Mutations in a minibinder against an XRE family transcriptional regulator

The target was an XRE family transcriptional regulator from Pseudomonadota.

Target sequence: MFKNGMRPVHPGEVLREDFQSEMGFSAAALARALNVSTPTVNNILLERGGVSADMALRLAICLDTTPEFWLNLQTAYELRKAEQEHGDEIAAAVHRLVA

Starting binder sequence: MAEEYREALEKARRILRETDDPEELARGFKGLEIDSEEVKIFANRILEAAKRGDEEAKKRVELFRKIMARRIKRMFREYIEELEEELRRR

Here is the predicted structure of the unmutated complex.
């Protein structure tokens, strides 16, 4: 592993390790600020669920980011995860479409 | 390679430690060979905030700077652990 990007980084890791750790909020406090249930926040923080477009809008307002920040993280995570889990299989099975 | 990645992480830490100007900070980070969506996005957010220059923008630059520092520190720690793990397998 010579590239940091080889390990998929879930948006929940970013939320937990970077934002929560720096800002000091609890899951319950974040849930109140987002106007969602605490289990909804915990699912993201524990990397059990991803960030939807709805949640990205809420997080952007709450944490002063853009919605695209969270959606780009989610997309990058899904792509890298798929590459690690199925990349060789896909490369072997799929061919260039020739017109 | 591994050497290039290590050099990029060390440069990132140096930029965070030594660069006070937000616009220079953002440009320094955008020039790094680090494949991290978090680093790329934060560099853009810092640049956008630096262009505004008001007090709220300054607070956001400082917050994002600190968040980015946490991410770089984790990336560096993970890199060192990976190298040490590879050496132990021999």
């Amino acid at each position: 592993m010579f590239k940091n990007g080889m390990r998929p980084v879930h948006p929940g890791e970013v939320l937990r390790e970077d934002f929560q750790s720096e800002m000091g909020f609890s899951a319950a406090a974040l849930a109140r600020a987002l106007n969602v249930s605490t289990p909804t926040v915990n699912n993201i923080l524990l990397e059990r669920g991803g960030v939807s477009a709805d949640m990205a809008l809420r997080l952007a307002i709450c944490l002063d980011t853009t919605p695209e920040f969270w959606l780009n993280l989610q997309t990058a995570y899904e792509l890298r995860k798929a590459e690690q889990e199925h990349g060789d299989e896909i490369a072997a099975a799929v061919h260039r479409l020739v017109a | 390679m591994a050497e290039e990645y290590r050099e990029a992480l060390e440069k990132a830490r140096r930029i965070l430690r030594e660069t006070d100007d937000p616009e220079e900070l953002a440009r320094g980070f955008k020039g790094l060979e680090i494949d991290s969506e978090e680093v790329k996005i934060f560099a853009n957010r810092i640049l956008e905030a630096a262009k505004r220059g008001d007090e709220e923008a300054k607070k956001r630059v400082e917050l994002f700077r600190k968040i980015m520092a946490r991410r770089i520190k984790r990336m560096f720690r993970e890199y060192i652990e990976e190298l040490e793990e590879e050496l132990r397998r021999r």

All structures and effects on binding described here were computed predictions, and none was measured.

Design 1. R71F and M75N, both in helix 4 of the starting binder, were together expected to hurt binding. R71 had rested against target V9 and D18 and formed a salt bridge with E13, while M75 had no consistent partner. The model could not place the mutant reliably, so neither mutation could be singled out, and the starting binder remained the parent sequence.

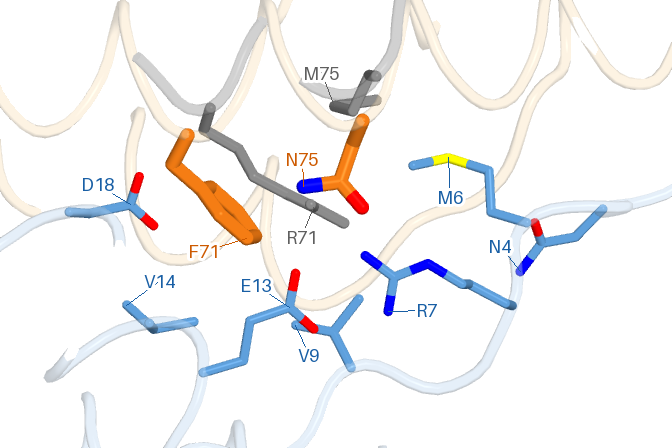
R71F and M75N, with old side chains in gray, new ones in orange, and target residues including V9, E13 and D18 in blue. These views use one predicted model apiece and draw its polar contacts as dashes; a bond that most other predictions lack is treated as absent in the text.

Design 2. Pairing E38K in helix 3 with R71K made the binder far less likely to bind, by the model, and both were dropped. E38 had lain against target V14, close to the like-charged D18. On charge alone, lysine looked reasonable at both positions beside this acidic patch, but the predicted complex was too uncertain to show why the pair fared so poorly.

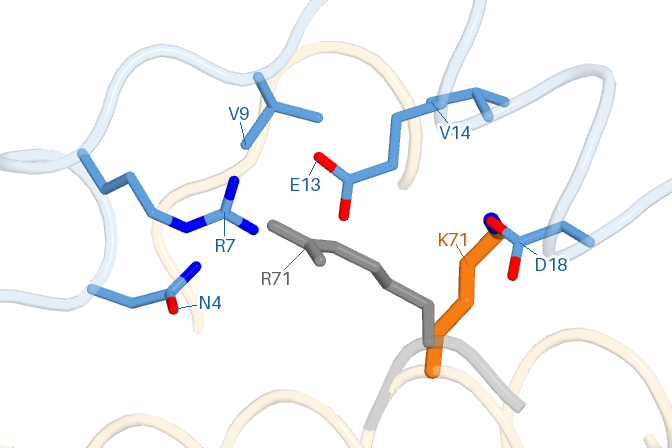
R71K laid onto the parent's pose, near target V9, E13, V14 and D18.

Design 3. The combination of R71N and M75K was expected to hurt, and the parent sequence stood. Asparagine lacked the reach and charge that had paired R71 with target E13. A lysine one helical turn away apparently did not compensate, although without a dependable binding pose this was only an inference.

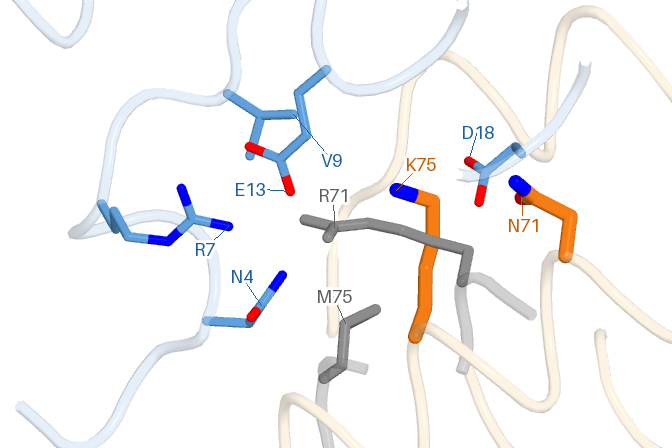
R71N and M75K laid onto the parent's pose, near target V9, E13 and D18.

Design 4. With E37N in helix 3 and F64E in helix 4, the model judged binding less likely. E37 had leaned on target N72, and F64 had only grazed target D64. A glutamate beside that aspartate could have been repelled, but the mutant had no clear placement, and the two effects could not be separated. Neither mutation was kept.

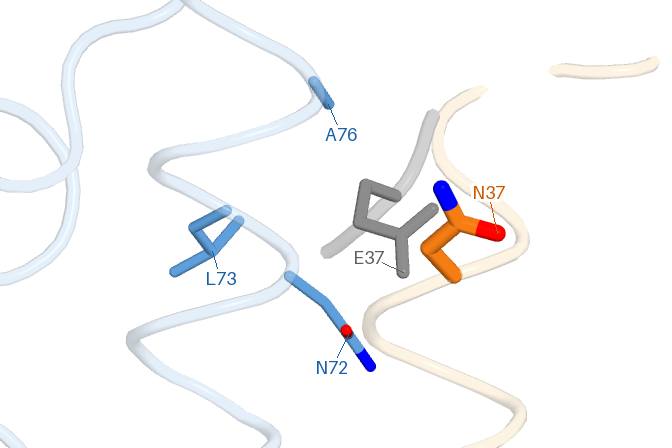
E37N laid onto the parent's pose, with target N72, L73 and A76.

Design 5. E38W alone left predicted binding about the same and was not retained. The glutamate had sat by target V14 and D18, whereas the tryptophan, in a shifted pose, covered P8, V9, L73 and A76 and hydrogen-bonded to the V9 backbone. Binder F64 gained target F19, but binder R70 lost its contact with D18 and its hydrogen bond to the S21 backbone. The gains and losses may have cancelled.

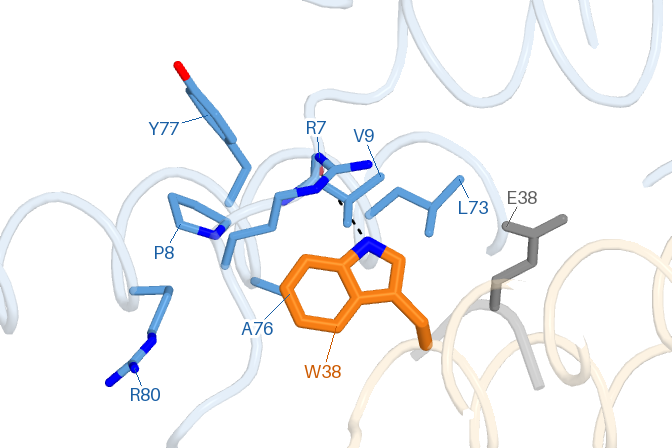
E38W among target residues including P8, V9, L73 and A76.

Design 6. On its own, R71L was expected to hurt and was set aside. It removed the arginine that had bridged to target E13 and lain along V9 and D18, and no trustworthy pose emerged. Leucine presumably offered too little packing to repay what was lost.

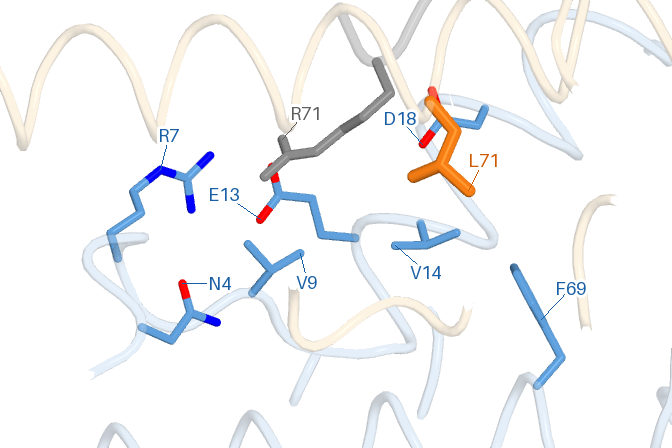
R71L with target residues including V9, E13, V14 and D18.

Design 7. K66R, in helix 4, was expected neither to help nor to hurt. The lysine had touched target E22, and the arginine kept that contact while adding a salt bridge to it. Binder R70 already paired with E22, so a second positive partner may have had little to add. The parent sequence was unchanged.

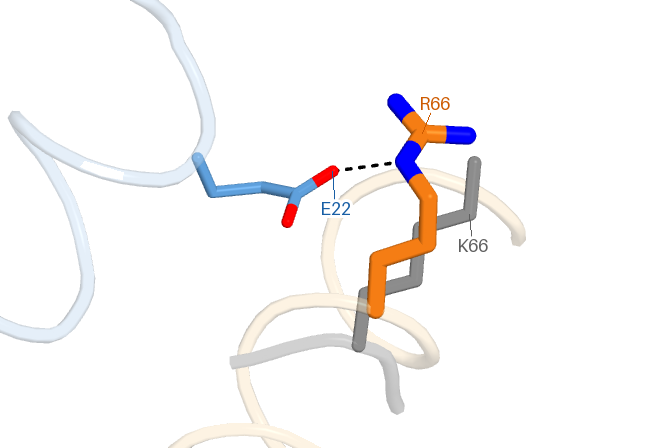
K66R beside target E22.

Design 8. After Y5M in helix 1, the binder was about as likely to bind as before, by the model. The tyrosine had lain against target F2, while methionine found no lasting contact. The pose moved, with binder K66 gaining a salt bridge to target E22 and binder F42 losing target F19. The tyrosine contact therefore seemed dispensable, though Y5M was not carried forward.

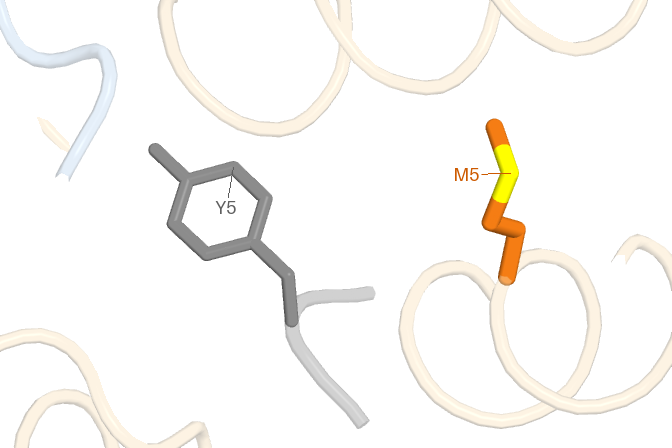
Y5M, with the old binder laid onto the new pose and no target residue close enough to draw.

Design 9. F42V in helix 3 lowered the modelled likelihood of binding, so F42 stayed. Its ring had nestled against target F19 and F69. Valine was probably too short to span those two aromatic residues, although the model gave no firm arrangement in which to check this.

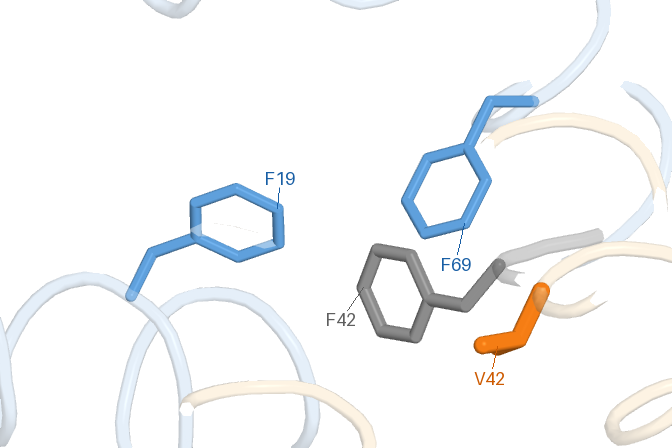
F42V with target F19 and F69.

Design 10. A49V in helix 3 together with R71F was expected to help greatly, and this design became the parent sequence. F71 gave up the salt bridge to target E13, settled against V14 and D18, and hydrogen-bonded to D18 through its own backbone. V49 just brushed target D64, where alanine had made no steady contact. As the pose shifted, binder E38 left the like-charged D18 and met target N72 and L73. Aromatic packing and reduced repulsion were plausible contributors. However, R71F had fared worse alongside M75N in design 1, and A49V was never tried alone, so the credit belonged to the pair.

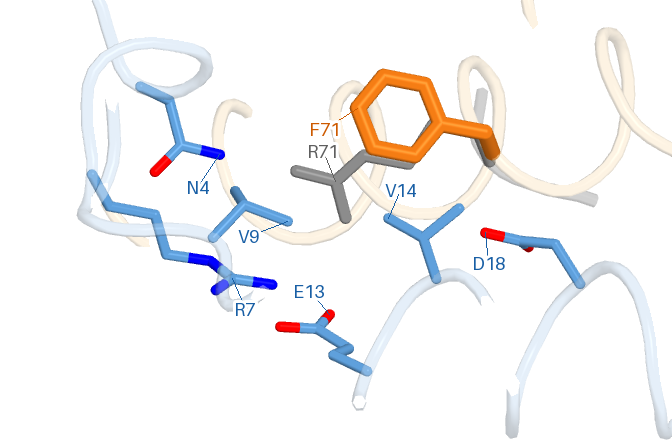
R71F with target residues including V9, E13, V14 and D18.

Design 11. V49K made the new parent far less likely to bind, by the model, and valine was retained. Where valine had scarcely reached target D64, lysine lay against it, formed a salt bridge and hydrogen-bonded to its backbone. Meanwhile binder R52 lost its own salt bridge to D64, and F71 lost its backbone hydrogen bond to target D18. The lysine may have competed for an aspartate already served by binder arginines, but the contacts did not fully explain so large a drop.

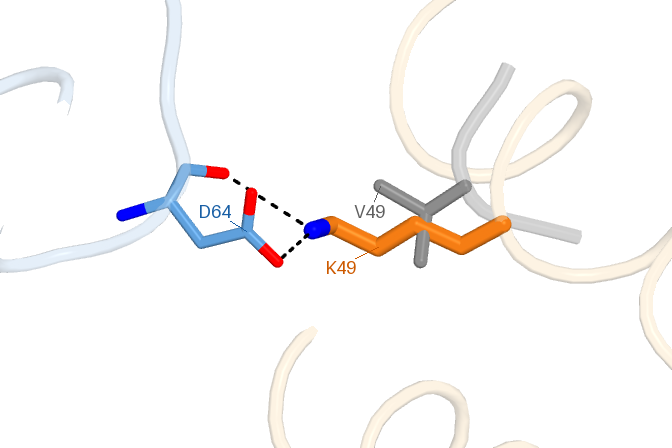
V49K beside target D64.

Design 12. Predicted binding hardly changed with R70N in helix 4, which was not adopted. The arginine had stretched across target D18, S21 and E22, forming a salt bridge with the last, whereas asparagine made just a hydrogen bond to E22. Binder R74 also lost its packing against target E13 and E17. A long, charged side chain thus appeared optional at position 70.

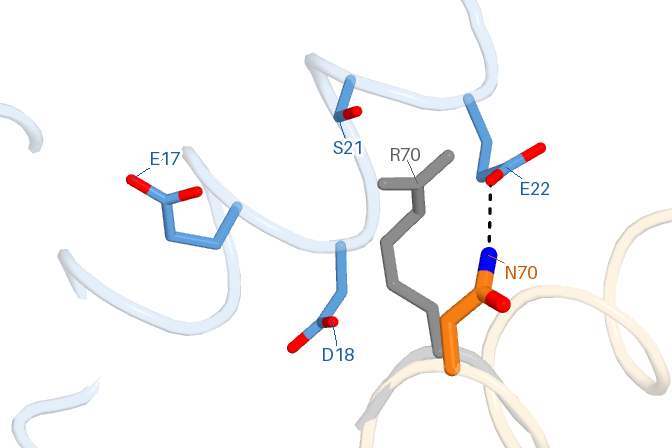
R70N with target E17, D18, S21 and E22.

Design 13. Two helix 4 mutations, F64I and L83R, were jointly expected to hurt and were discarded. In the parent sequence, F64 had rested on target D64 and L83 on target F2, and neither replacement held a contact. The pose also shifted, and binder R52 lost its salt bridge to D64. Lost packing at either site could have been responsible.

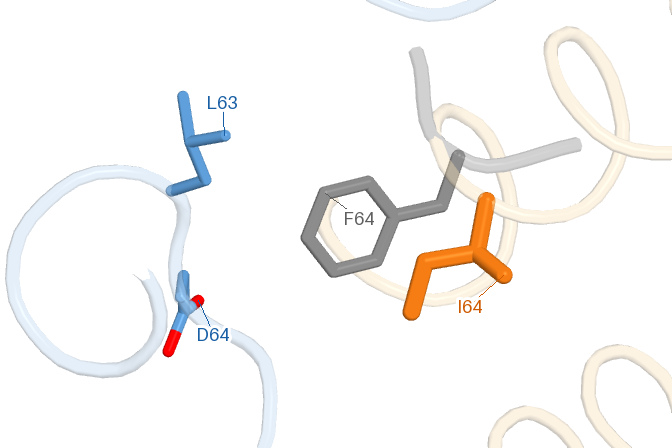
F64I with target L63 and D64.

Design 14. The loop mutation D35G made no appreciable difference to predicted binding. The aspartate had only skimmed target M6, and glycine had no regular partner, while binder I41 picked up target E68. This side chain seemed peripheral to the interface, and the parent sequence stayed as it was.

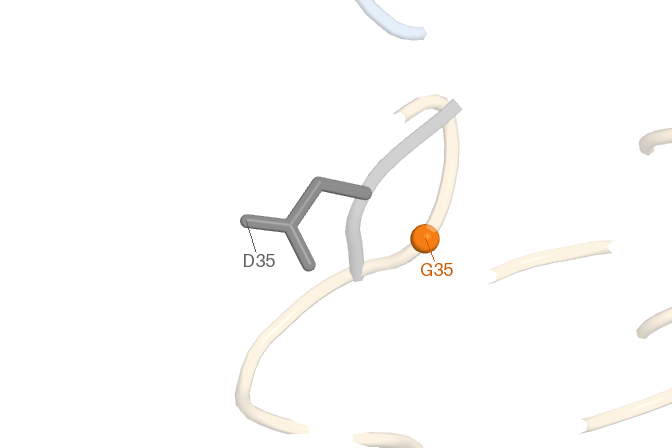
D35G, with no target residue close enough to draw.

Design 15. By the model, A8W in helix 1 combined with F64H made binding less likely, and neither was kept. W8 reached target F2, which alanine had not, and H64 exchanged the phenylalanine's packing on target D64 for hydrogen bonds to the backbone of target L63 and D64. These new contacts did not explain the decline. Every design that replaced F64 had fared worse, suggesting a preference for phenylalanine, but each had carried a second mutation.

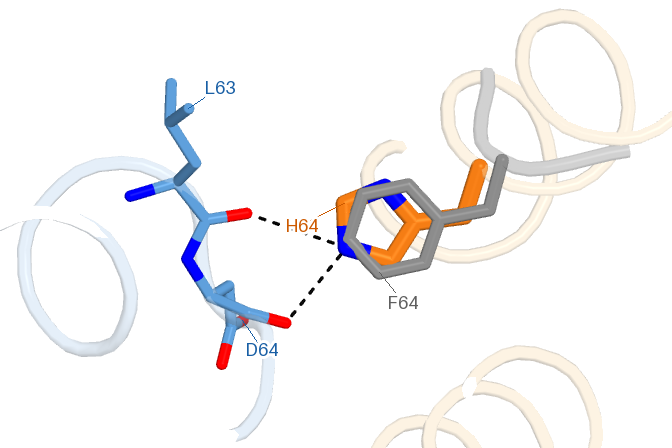
F64H with target L63 and D64.

Design 16. The conservative mutation R70K was expected to be roughly neutral and was not taken up. Lysine preserved the packing and salt bridge with target E22 and hydrogen-bonded to S21, but no longer touched D18. Binder F71 also let go of D18 and gained target L73. As with asparagine, position 70 seemed to accept another polar side chain able to reach E22.

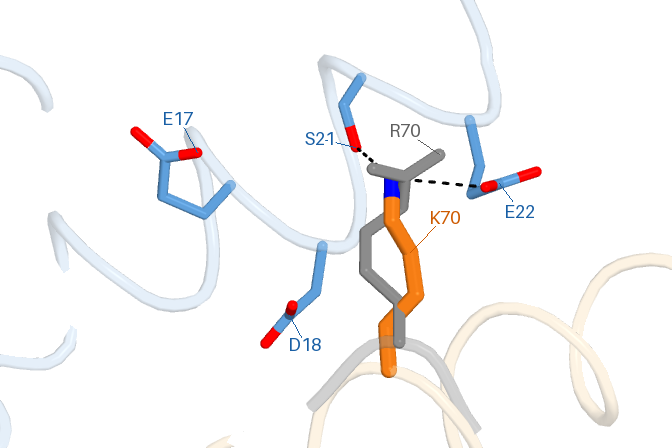
R70K with target E17, D18, S21 and E22.

Design 17. With R45L in helix 3, the binder was more likely to bind, by the model, and the mutation joined the parent sequence. The arginine had touched target T65 and held D64 through a salt bridge and a hydrogen bond to its backbone. Leucine surrendered those polar links and tucked against target T65, T66 and F69. Nearby, binder I41 gained target L73 and binder F42 gained target V14. A more continuous nonpolar face on helix 3 probably outweighed the lost salt bridge, especially as binder R52 and R60 still paired with D64.

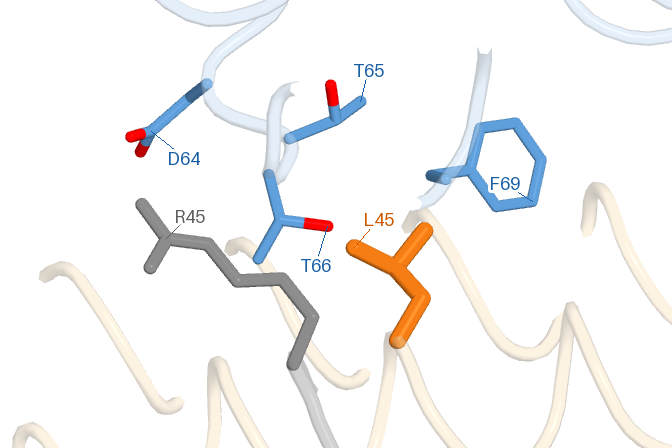
R45L with target D64, T65, T66 and F69.

Design 18. F29I in helix 2 and R74H in helix 4 were together expected to hurt badly, and both were rejected. F29 had contacted target M6, which isoleucine did not hold. R74 had lain along target E13 and E17 with salt bridges to E13 and D18, while histidine made only hydrogen bonds to those two. Binder S36 also lost M6. Weaker charge pairing, poorer cover of M6, or both could have accounted for the drop.

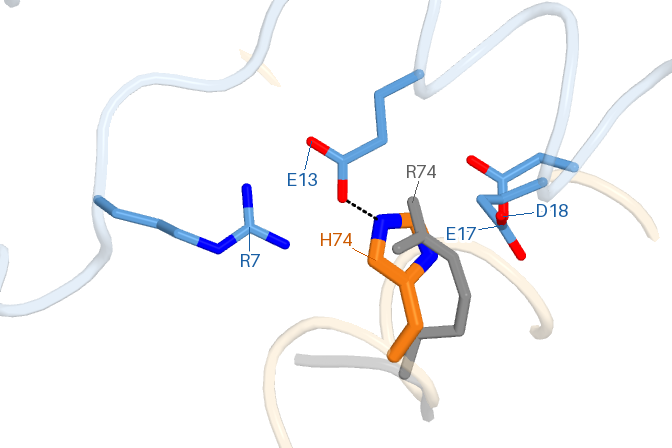
R74H with target R7, E13, E17 and D18.

The best overall was design 17, which carried R45L, A49V and R71F. It had a confidently predicted interface and was far more likely to bind than the starting sequence, by the model.

Final binder sequence: MAEEYREALEKARRILRETDDPEELARGFKGLEIDSEEVKIFANLILEVAKRGDEEAKKRVELFRKIMARFIKRMFREYIEELEEELRRR

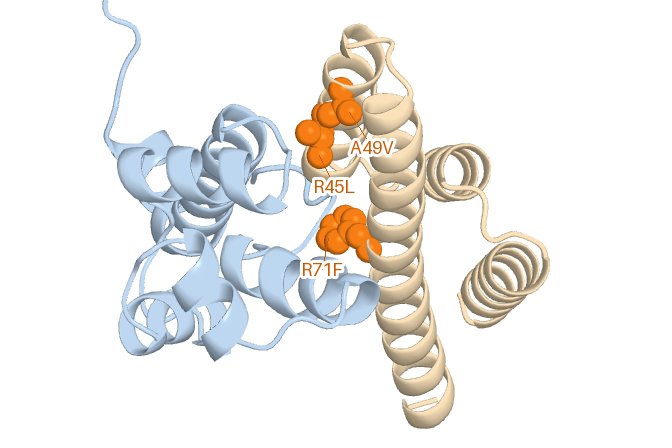
The final complex, with the target in pale blue, the binder in pale orange, and the side chains from R45L, A49V and R71F as orange spheres.

For this target, the predictions favored a nonpolar core built from binder helices 3 and 4. On helix 3, I41, the aromatic F42 and a leucine at 45 gathered around target F69 and extended to V14, F19, T65 and L73. On helix 4, L63, F64 and I67 covered target F19 and M23. Phenylalanine at 71, against target M6, V14 and D18, was favored when accompanied by valine at 49 with M75 intact. Binder F29, S36 and M75 also surrounded target M6.

Around that core, the favored design matched the target's charges, with binder R74 facing E13 and D18, R52 and R60 facing D64, and E78 facing R7. There was latitude beside target E22, where lysine or arginine served at binder position 66 and arginine, lysine or asparagine at 70. The predictions argued against valine at 42, leucine at 71 and especially lysine at 49, despite its added salt bridge. On the less direct evidence of paired mutations, they also favored leaving F29, F64 and R74 in place.